Mutating a minibinder against a ChrR-like cupin domain-containing protein

The target was a ChrR-like cupin domain-containing protein from Paenibacillaceae.

Target sequence: MENKHVIIPKEKMVWSPGVYENTEMCYLWDDPELERRVFLLKMKPGSVIPMHDHPQREIAMLLEGEMILNETEIMREGDFLTAGLGESHEVTTEKGCVLFLYIDYNVEKKKIVDAL

Starting binder sequence: MDIVKEFLLKIKAGKLGDKEALEVILEFFEKVKEKGKELSREEMEEIAKVLHKVLQKSAYDRSLSKERFEVMDYYFYLMFQLHQ

Modelled complex:
Amino acid sequence: MENKHVIIPKEKMVWSPGVYENTEMCYLWDDPELERRVFLLKMKPGSVIPMHDHPQREIAMLLEGEMILNETEIMREGDFLTAGLGESHEVTTEKGCVLFLYIDYNVEKKKIVDAL
Amino acid sequence: MDIVKEFLLKIKAGKLGDKEALEVILEFFEKVKEKGKELSREEMEEIAKVLHKVLQKSAYDRSLSKERFEVMDYYFYLMFQLHQ
Repeated sequence: MENKHVIIPKEKMVWSPGVYENTEMCYLWDDPELERRVFLLKMKPGSVIPMHDHPQREIAMLLEGEMILNETEIMREGDFLTAGLGESHEVTTEKGCVLFLYIDYNVEKKKIVDAL
Repeated sequence: MDIVKEFLLKIKAGKLGDKEALEVILEFFEKVKEKGKELSREEMEEIAKVLHKVLQKSAYDRSLSKERFEVMDYYFYLMFQLHQ
């Protein structure tokens, strides 16, 4: 098998409009068969990701700046977050931030099987 | 009529509530899979624009989180394809 590792130099990263207003996303890697995706998310100062549930496993690390979850929980550069089924949060940032995000959609499938 | 054109006309008519729009999107992708439809780049661009609008409009309705995340997964798939 050929070596298939992927390197994306920072200077070749492309930023596109994000799903939420005043956000941008950099699409880094996906495996659509395993339903796994990796992005960077940039939130401009004052942006909001509204309260939402997590029907998937979300794994995040704050690369730059600060953000606030549920108006009270501050994450700073280097902090780690994971959220999944039964967890919810709203995210705000006063000064802006950049997050690394890994999303694994298979968590719901496993929990459905376990409930049968 | 082509299932993509039918879908785009239905969504762009602007008569669907947020939940109904998300459900129509999910039904559309089930039809794409069922029929083995291969989407052209132009179709993927148009579909992605529509999904983006629906996702932005529904962003503040927490009761739609499940449907929204399913639609977001399709949106991200399209965006990864378009960034190739």

All structures and binding effects described here were predicted by computation, and none was measured.

1. The first mutant had leucine in place of Phe76, whose ring, on binder helix 4, lay against the target's Val19, Met25, Tyr27, Arg37 and Phe39. The predicted effect was neutral, and the starting design remained the parent. Leucine touched only target Arg37 and Tyr105, so in this background a smaller hydrophobic residue seemed tolerable despite its reduced reach.

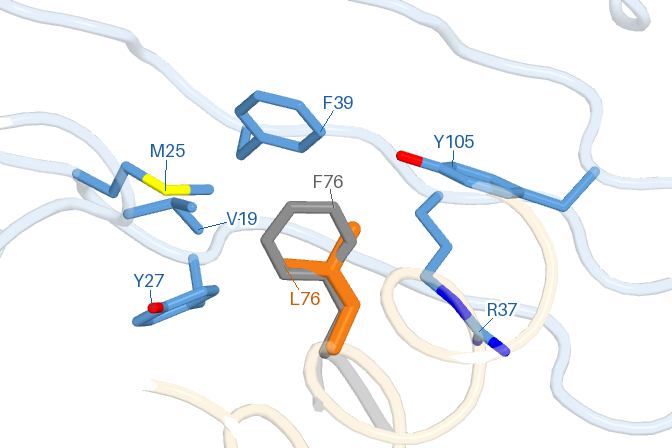
Leucine (orange) in place of binder Phe76 (gray), with target Val19, Met25, Tyr27, Arg37, Phe39 and Tyr105 in blue. These views use one predicted model apiece and draw its polar contacts as dashes; only those that persist from model to model count as bonds in the text.

2. Helix 4 received glutamine in place of Ser65 and asparagine in place of His83. The serine had hydrogen-bonded to the backbone of target Asp53, while the histidine had bonded to target Ser16 and rested on Tyr27. Together the mutations were predicted to improve binding, and both were carried forward. Gln65 bonded to the target backbone at Met51 and Asp53 and lay against target His52, whereas Asn83 only grazed the surface. Binder Gln56 and Asp73 also gained hydrogen bonds. Glutamine's longer reach was a plausible cause, but neither mutation was tested alone.

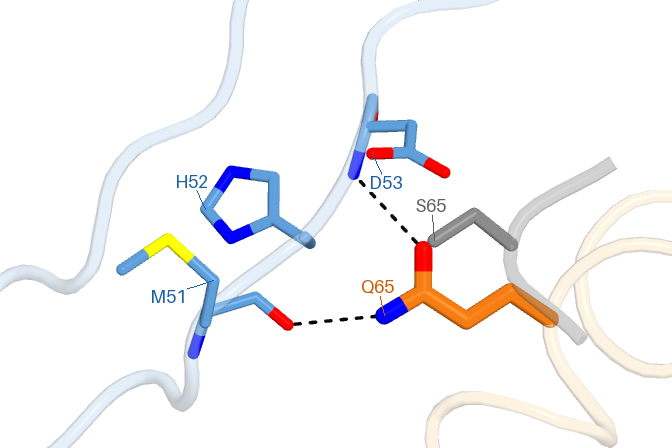
Glutamine in place of binder Ser65, beside target Met51, His52 and Asp53.

3. Asparagine was put in place of Asp73, a helix 4 residue that held target Arg37 through a salt bridge and a backbone hydrogen bond. Predicted binding hardly changed, and the parent was kept. Asn73 hydrogen-bonded to target Glu35, Arg37 and the backbone of Tyr105, which may have compensated for the lost charge pair.

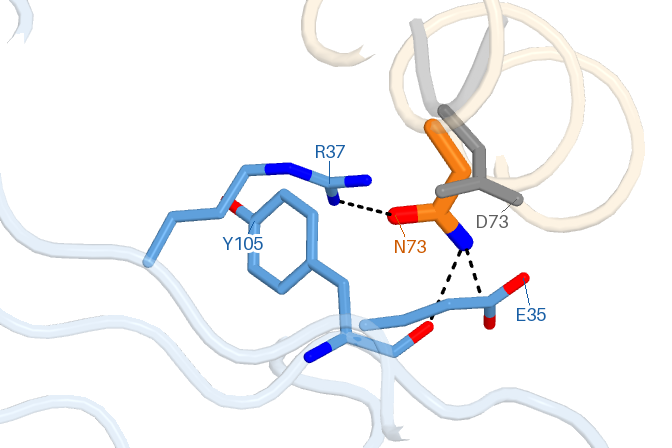
Asparagine in place of binder Asp73, with target Glu35, Arg37 and Tyr105.

4. This mutant carried arginine in place of Tyr75, which leaned from helix 4 onto target Val19. The predicted effect was negative, so tyrosine stayed. Arginine hydrogen-bonded to target Tyr27 and the backbone of Pro17, but both it and binder Phe76 were now out of contact with Val19. The new polar bonds apparently did not repay the loss of nonpolar cover on that valine.

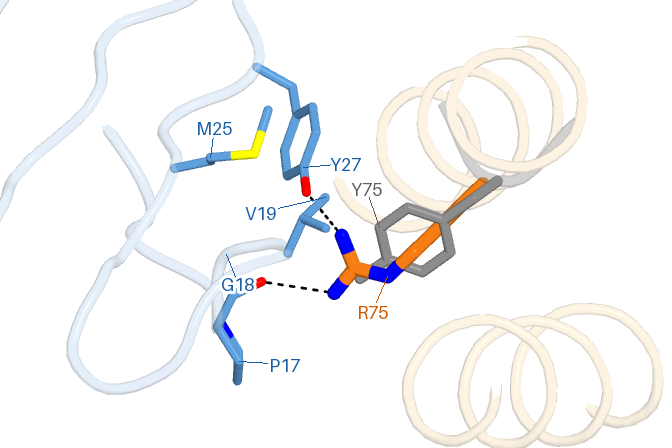
Arginine in place of binder Tyr75, near target Pro17, Val19 and Tyr27.

5. Asparagine in place of Gln65 was combined with tyrosine in place of Phe80. The glutamine had bonded to the target backbone at Met51 and Asp53; the phenylalanine, farther along helix 4, had sat among the target's strand residues Tyr27, Leu28, Trp29, Asp30, Arg37 and Phe39. The pair was predicted to impair binding severely and was dropped. Asn65 no longer reached Met51, and Tyr80 lost Leu28, Arg37 and Phe39. A shorter amide or a poorly accommodated hydroxyl could have been responsible, and their shares could not be separated.

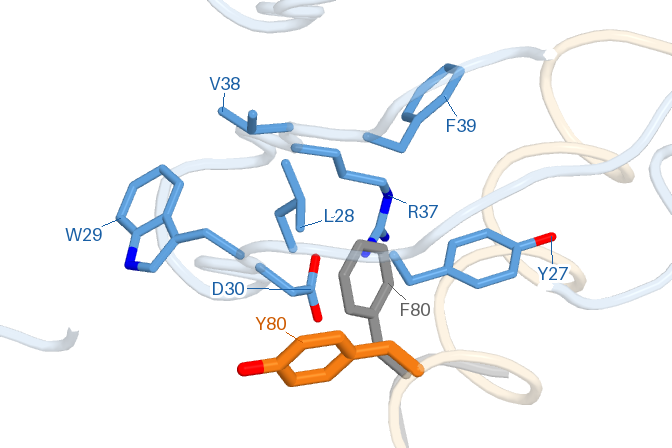
Tyrosine in place of binder Phe80, among target Tyr27, Leu28, Trp29, Asp30, Arg37 and Phe39.

6. Histidine went in place of Tyr77, a helix 4 residue that merely brushed target Arg37 in the parent. The predicted effect was strongly negative, and the parent stood. His77 hydrogen-bonded to target Asp30 and touched Pro32, while binder Phe80 came away from target Arg37 and Phe39. The new bond may have drawn the helix into a poorer seat, although the contacts did not fully explain so large a penalty.

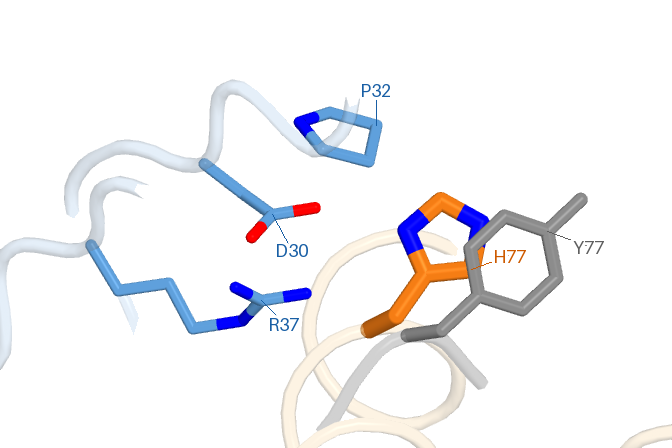
Histidine in place of binder Tyr77, with target Asp30, Pro32 and Arg37.

7. On helix 3, isoleucine was tried in place of Gln56, which had lain against target Val19 and Tyr20 and bonded to the backbone of Gly18 and Tyr20. The predicted effect was positive, and this mutant became the parent. Ile56 gave up the hydrogen bonds but contacted target Val19, Tyr20 and Glu21. A branched hydrocarbon probably suited this patch better than a flexible amide, which must shed water before it can bond.

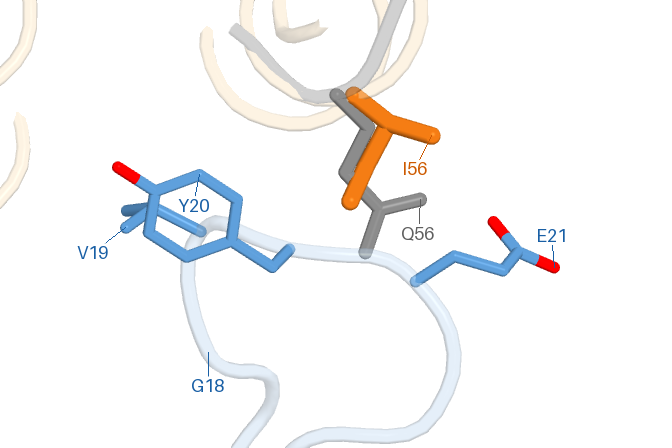
Isoleucine in place of binder Gln56, beside target Gly18, Val19, Tyr20 and Glu21.

8. Leucine in place of Phe76 was tested on the new parent, where the ring still met target Val19, Met25, Tyr27, Arg37 and Phe39. This time it was predicted to impair binding, and phenylalanine was retained. Leucine kept Met25, Tyr27 and Arg37 but missed Val19 and Phe39. It seemed to fill the site less completely, at a cost that depended on the surrounding design.

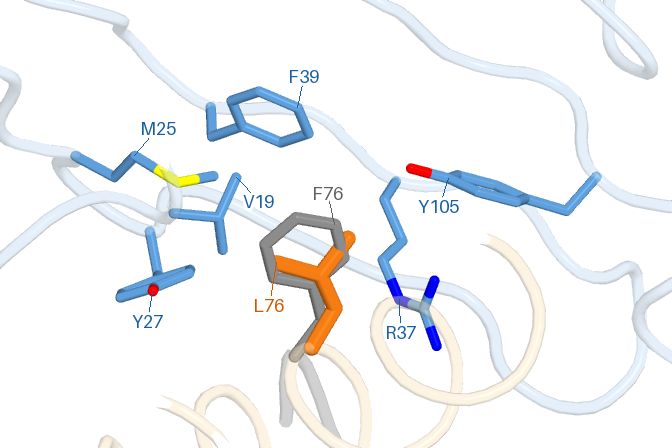
Leucine in place of binder Phe76, among target Val19, Met25, Tyr27, Arg37 and Phe39.

9. The next mutant had arginine in place of Tyr60, a loop residue resting on target Pro50, and methionine in place of Phe80, which spanned the target strands bearing Tyr27 and Phe39. The combination had a negative predicted effect and was discarded. Arg60 still touched Pro50, but Met80 reached only target Tyr27 and Trp29. That shrinkage cast suspicion on the methionine without clearing the arginine.

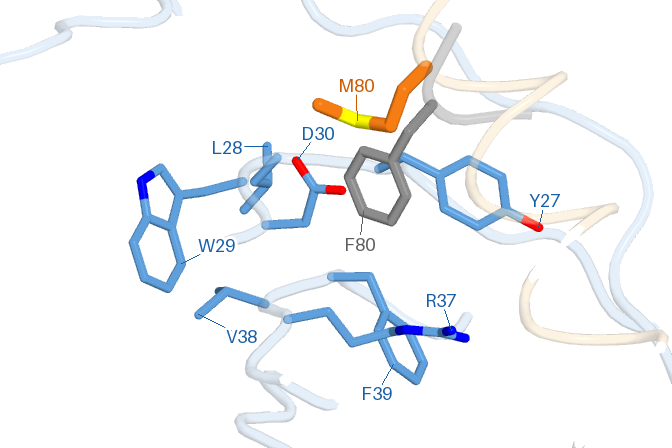
Methionine in place of binder Phe80, with target Tyr27, Leu28, Trp29, Asp30, Arg37 and Phe39.

10. Asparagine in place of Asp73 came up again, with the aspartate still salt-bridged to target Arg37. The predicted effect was negligible, leaving the parent unchanged. Asn73 hydrogen-bonded to Arg37 through both side chain and backbone. As in mutant 3, a neutral polar partner appeared to serve the arginine about as well as a charged one.

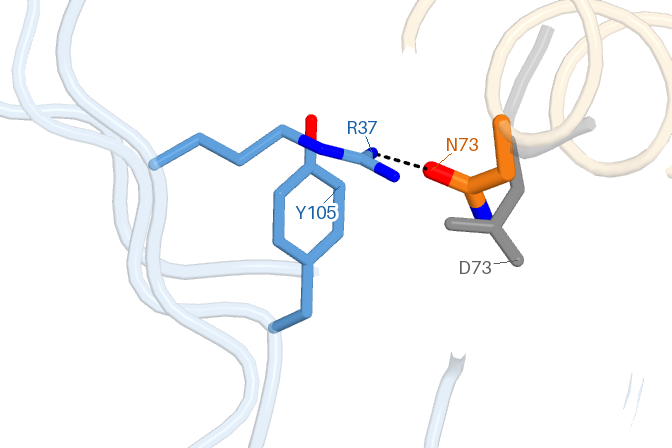
Asparagine in place of binder Asp73, next to target Arg37 and Tyr105.

11. Near the end of helix 4, glutamine stood in place of Asn83, which had made only glancing contact with target Val14, Ser16 and Tyr27. Binding was predicted to be much the same, and asparagine stayed. The longer amide settled against Tyr27, but this peripheral contact seemed to be worth little.

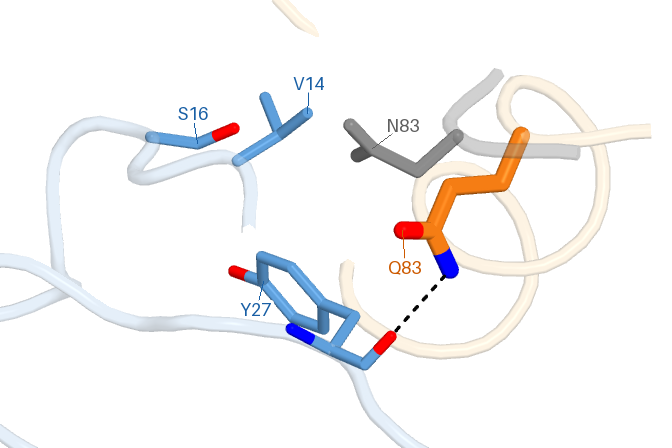
Glutamine in place of binder Asn83, near target Val14, Ser16 and Tyr27.

12. Isoleucine was introduced in place of Ala59, whose methyl group on helix 3 met target Tyr20. A large loss of binding was predicted, and the mutation was rejected. Ile59 touched target Tyr20 and Glu21, but binder Arg68 lost both its hydrogen bond and its packing with Tyr20. The extra bulk probably disrupted a close fit around the tyrosine.

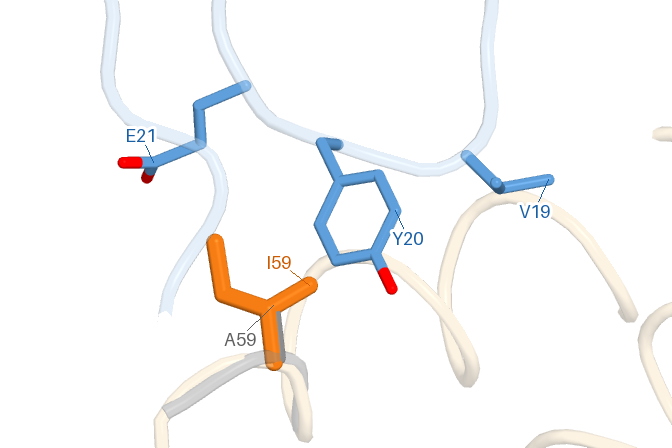
Isoleucine in place of binder Ala59, beside target Val19, Tyr20 and Glu21.

13. This mutant had asparagine in place of the binder's His52, on helix 3, which had touched target Pro17 and bonded to the backbone of Gly18. It was predicted to improve binding and became the parent. Asn52 preserved the Gly18 bond, and binder Leu55 took over from Ile56 against target Val19. The smaller side chain may have let the helix settle more comfortably along the target loop.

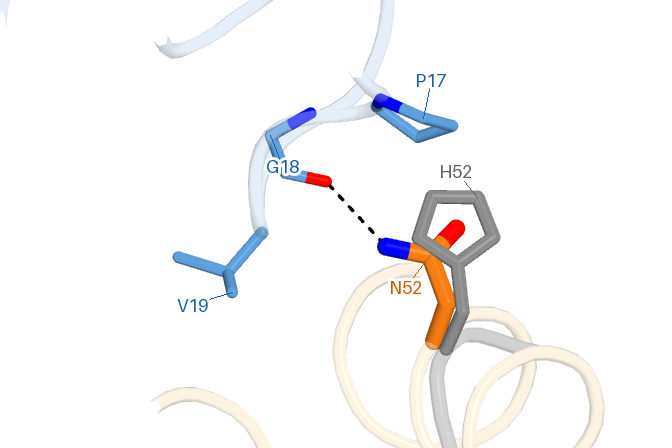
Asparagine in place of binder His52, with target Pro17, Gly18 and Val19.

14. Tryptophan in place of Leu55 was paired with methionine in place of Phe80. The leucine, on helix 3, had contacted target Val19, and the phenylalanine had covered the target strands around Tyr27, Trp29 and Phe39. The predicted effect was very negative, and neither mutation was kept. The complex could not be modelled reliably, so there were no new contacts to interpret. Crowding by the large indole was possible but unproven.

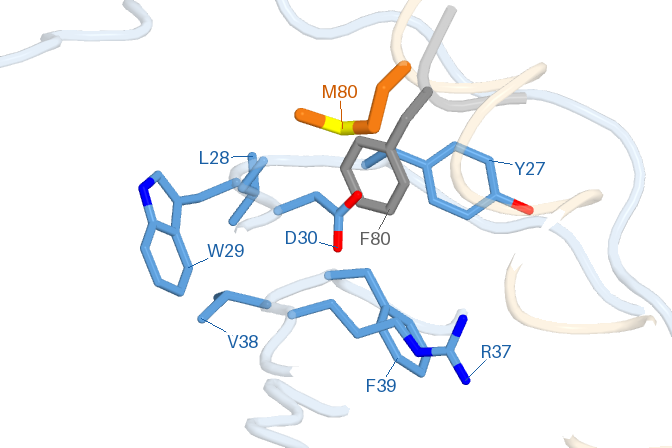
Methionine in place of binder Phe80, shown with target Tyr27, Trp29, Arg37 and Phe39.

15. Lysine was put in place of Arg68, which reached from helix 4 to lie against target Tyr20 and hydrogen-bond to it and to the Val19 backbone. The mutation was predicted to impair binding, so arginine remained. Lys68 found no stable partner on the target. Since the charge was conserved, the likely loss was arginine's flat guanidinium group, which can pack and donate hydrogen bonds at once.

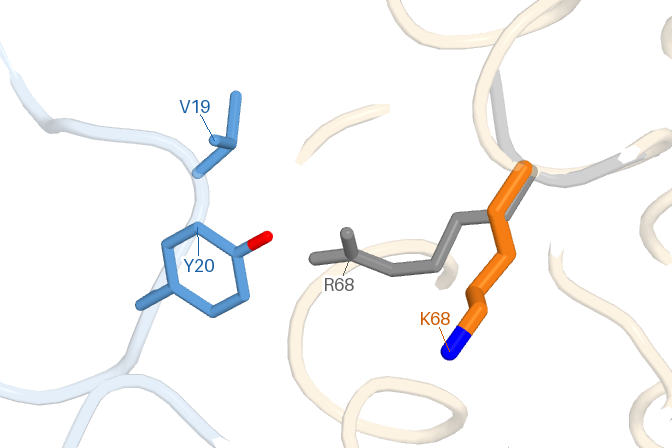
Lysine in place of binder Arg68, near target Val19 and Tyr20.

16. Methionine in place of Phe80 was now tested alone, removing the ring that lay on target Tyr27, Leu28, Trp29, Asp30, Arg37 and Phe39. Its predicted effect was negative, and the parent was retained. Met80 kept only Tyr27, Trp29 and Asp30, and binder Phe76 slipped off target Val19. A flexible chain seemed a poor substitute for the broad ring, which may also have contributed in mutants 9 and 14.

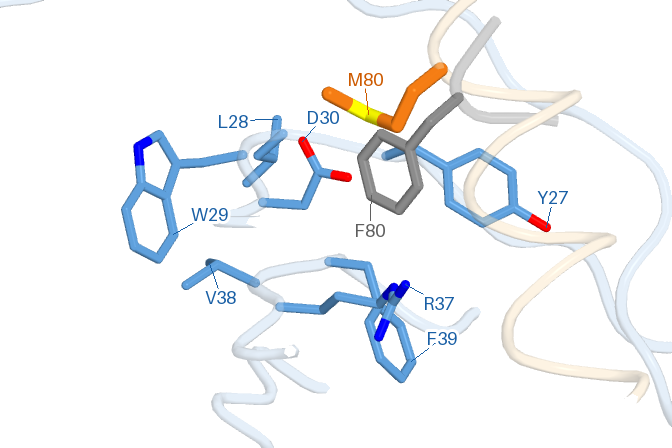
Methionine in place of binder Phe80, among target Tyr27, Leu28, Trp29, Asp30, Arg37 and Phe39.

17. Glutamine went in place of Met72, a helix 4 residue in contact with target Val19. Binding was predicted to improve, and the mutation was carried forward. Gln72 still touched Val19, and the gains lay elsewhere, on binder helix 2: Phe29 met target Ala115 and Leu116, and Glu30 formed a salt bridge with target Lys111. Some contacts lapsed, including the bond from binder Gln65 to target Met51. Engaging the target's C-terminal segment may have helped, though the local contacts did not show how glutamine brought this about.

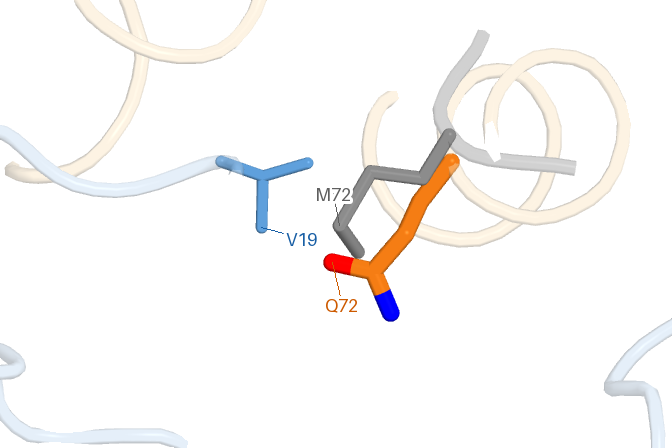
Glutamine in place of binder Met72, beside target Val19.

18. Glutamate in place of Gln72 put a charge on the side chain lying against target Val19. The predicted effect was neutral, and glutamine was kept. Glu72 only skimmed target Val19, Tyr20 and Asn106, and the salt bridge from binder Glu30 to target Lys111 disappeared. Neither that bridge nor close packing at position 72 therefore seemed essential.

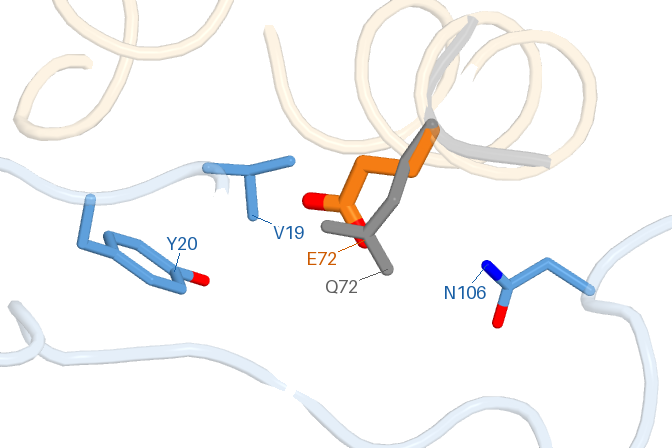
Glutamate in place of binder Gln72, with target Val19, Tyr20 and Asn106.

The best design overall was mutant 17, which differed from the start by Asn52, Ile56, Gln65, Gln72 and Asn83. It was predicted to bind far better than the starting binder, and its interface was modelled with confidence.

Final binder sequence: MDIVKEFLLKIKAGKLGDKEALEVILEFFEKVKEKGKELSREEMEEIAKVLNKVLIKSAYDRSLQKERFEVQDYYFYLMFQLNQ

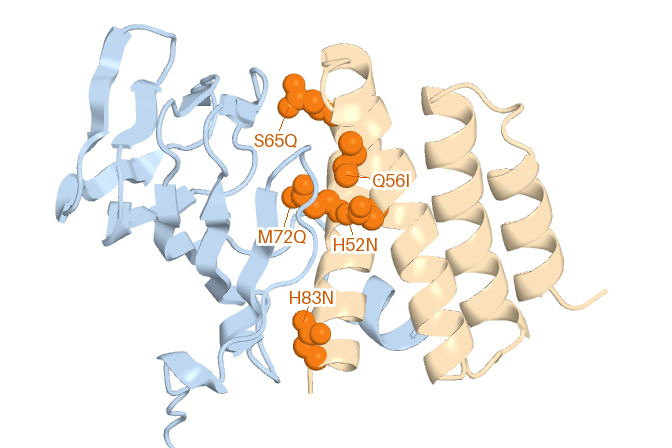
The whole final complex, with the target pale blue, the binder pale orange and the side chains that differ from the start as orange spheres.

Taken together, the predictions favored phenylalanine at binder positions 76 and 80, laid over the target strands around Tyr27. Methionine at 80 was unfavorable, tyrosine there appeared only in a much poorer double mutant, and leucine at 76 was at best neutral. Tyrosine was preferred to arginine at 75 and to histidine at 77, even though both replacements made new hydrogen bonds. In the final model, binder Tyr77 joined Phe29 against the target's C-terminal segment.

Along the target loop from Gly18 to Glu21, the predictions favored a binder with a compact hydrogen-bonding amide at 52, a branched hydrophobic residue at 56, a small one at 59 and arginine at 68. Bulk at 59 and lysine at 68 were the changes to avoid, and both broke the contact between position 68 and target Tyr20.

The polar positions allowed more latitude in the models. Glutamine at binder 65, bonded to the backbone of target Asp53, was favored, though only as part of a double mutation. Binder position 72 accepted glutamine or glutamate, 73 accepted aspartate or asparagine opposite target Arg37, and 83 accepted either amide.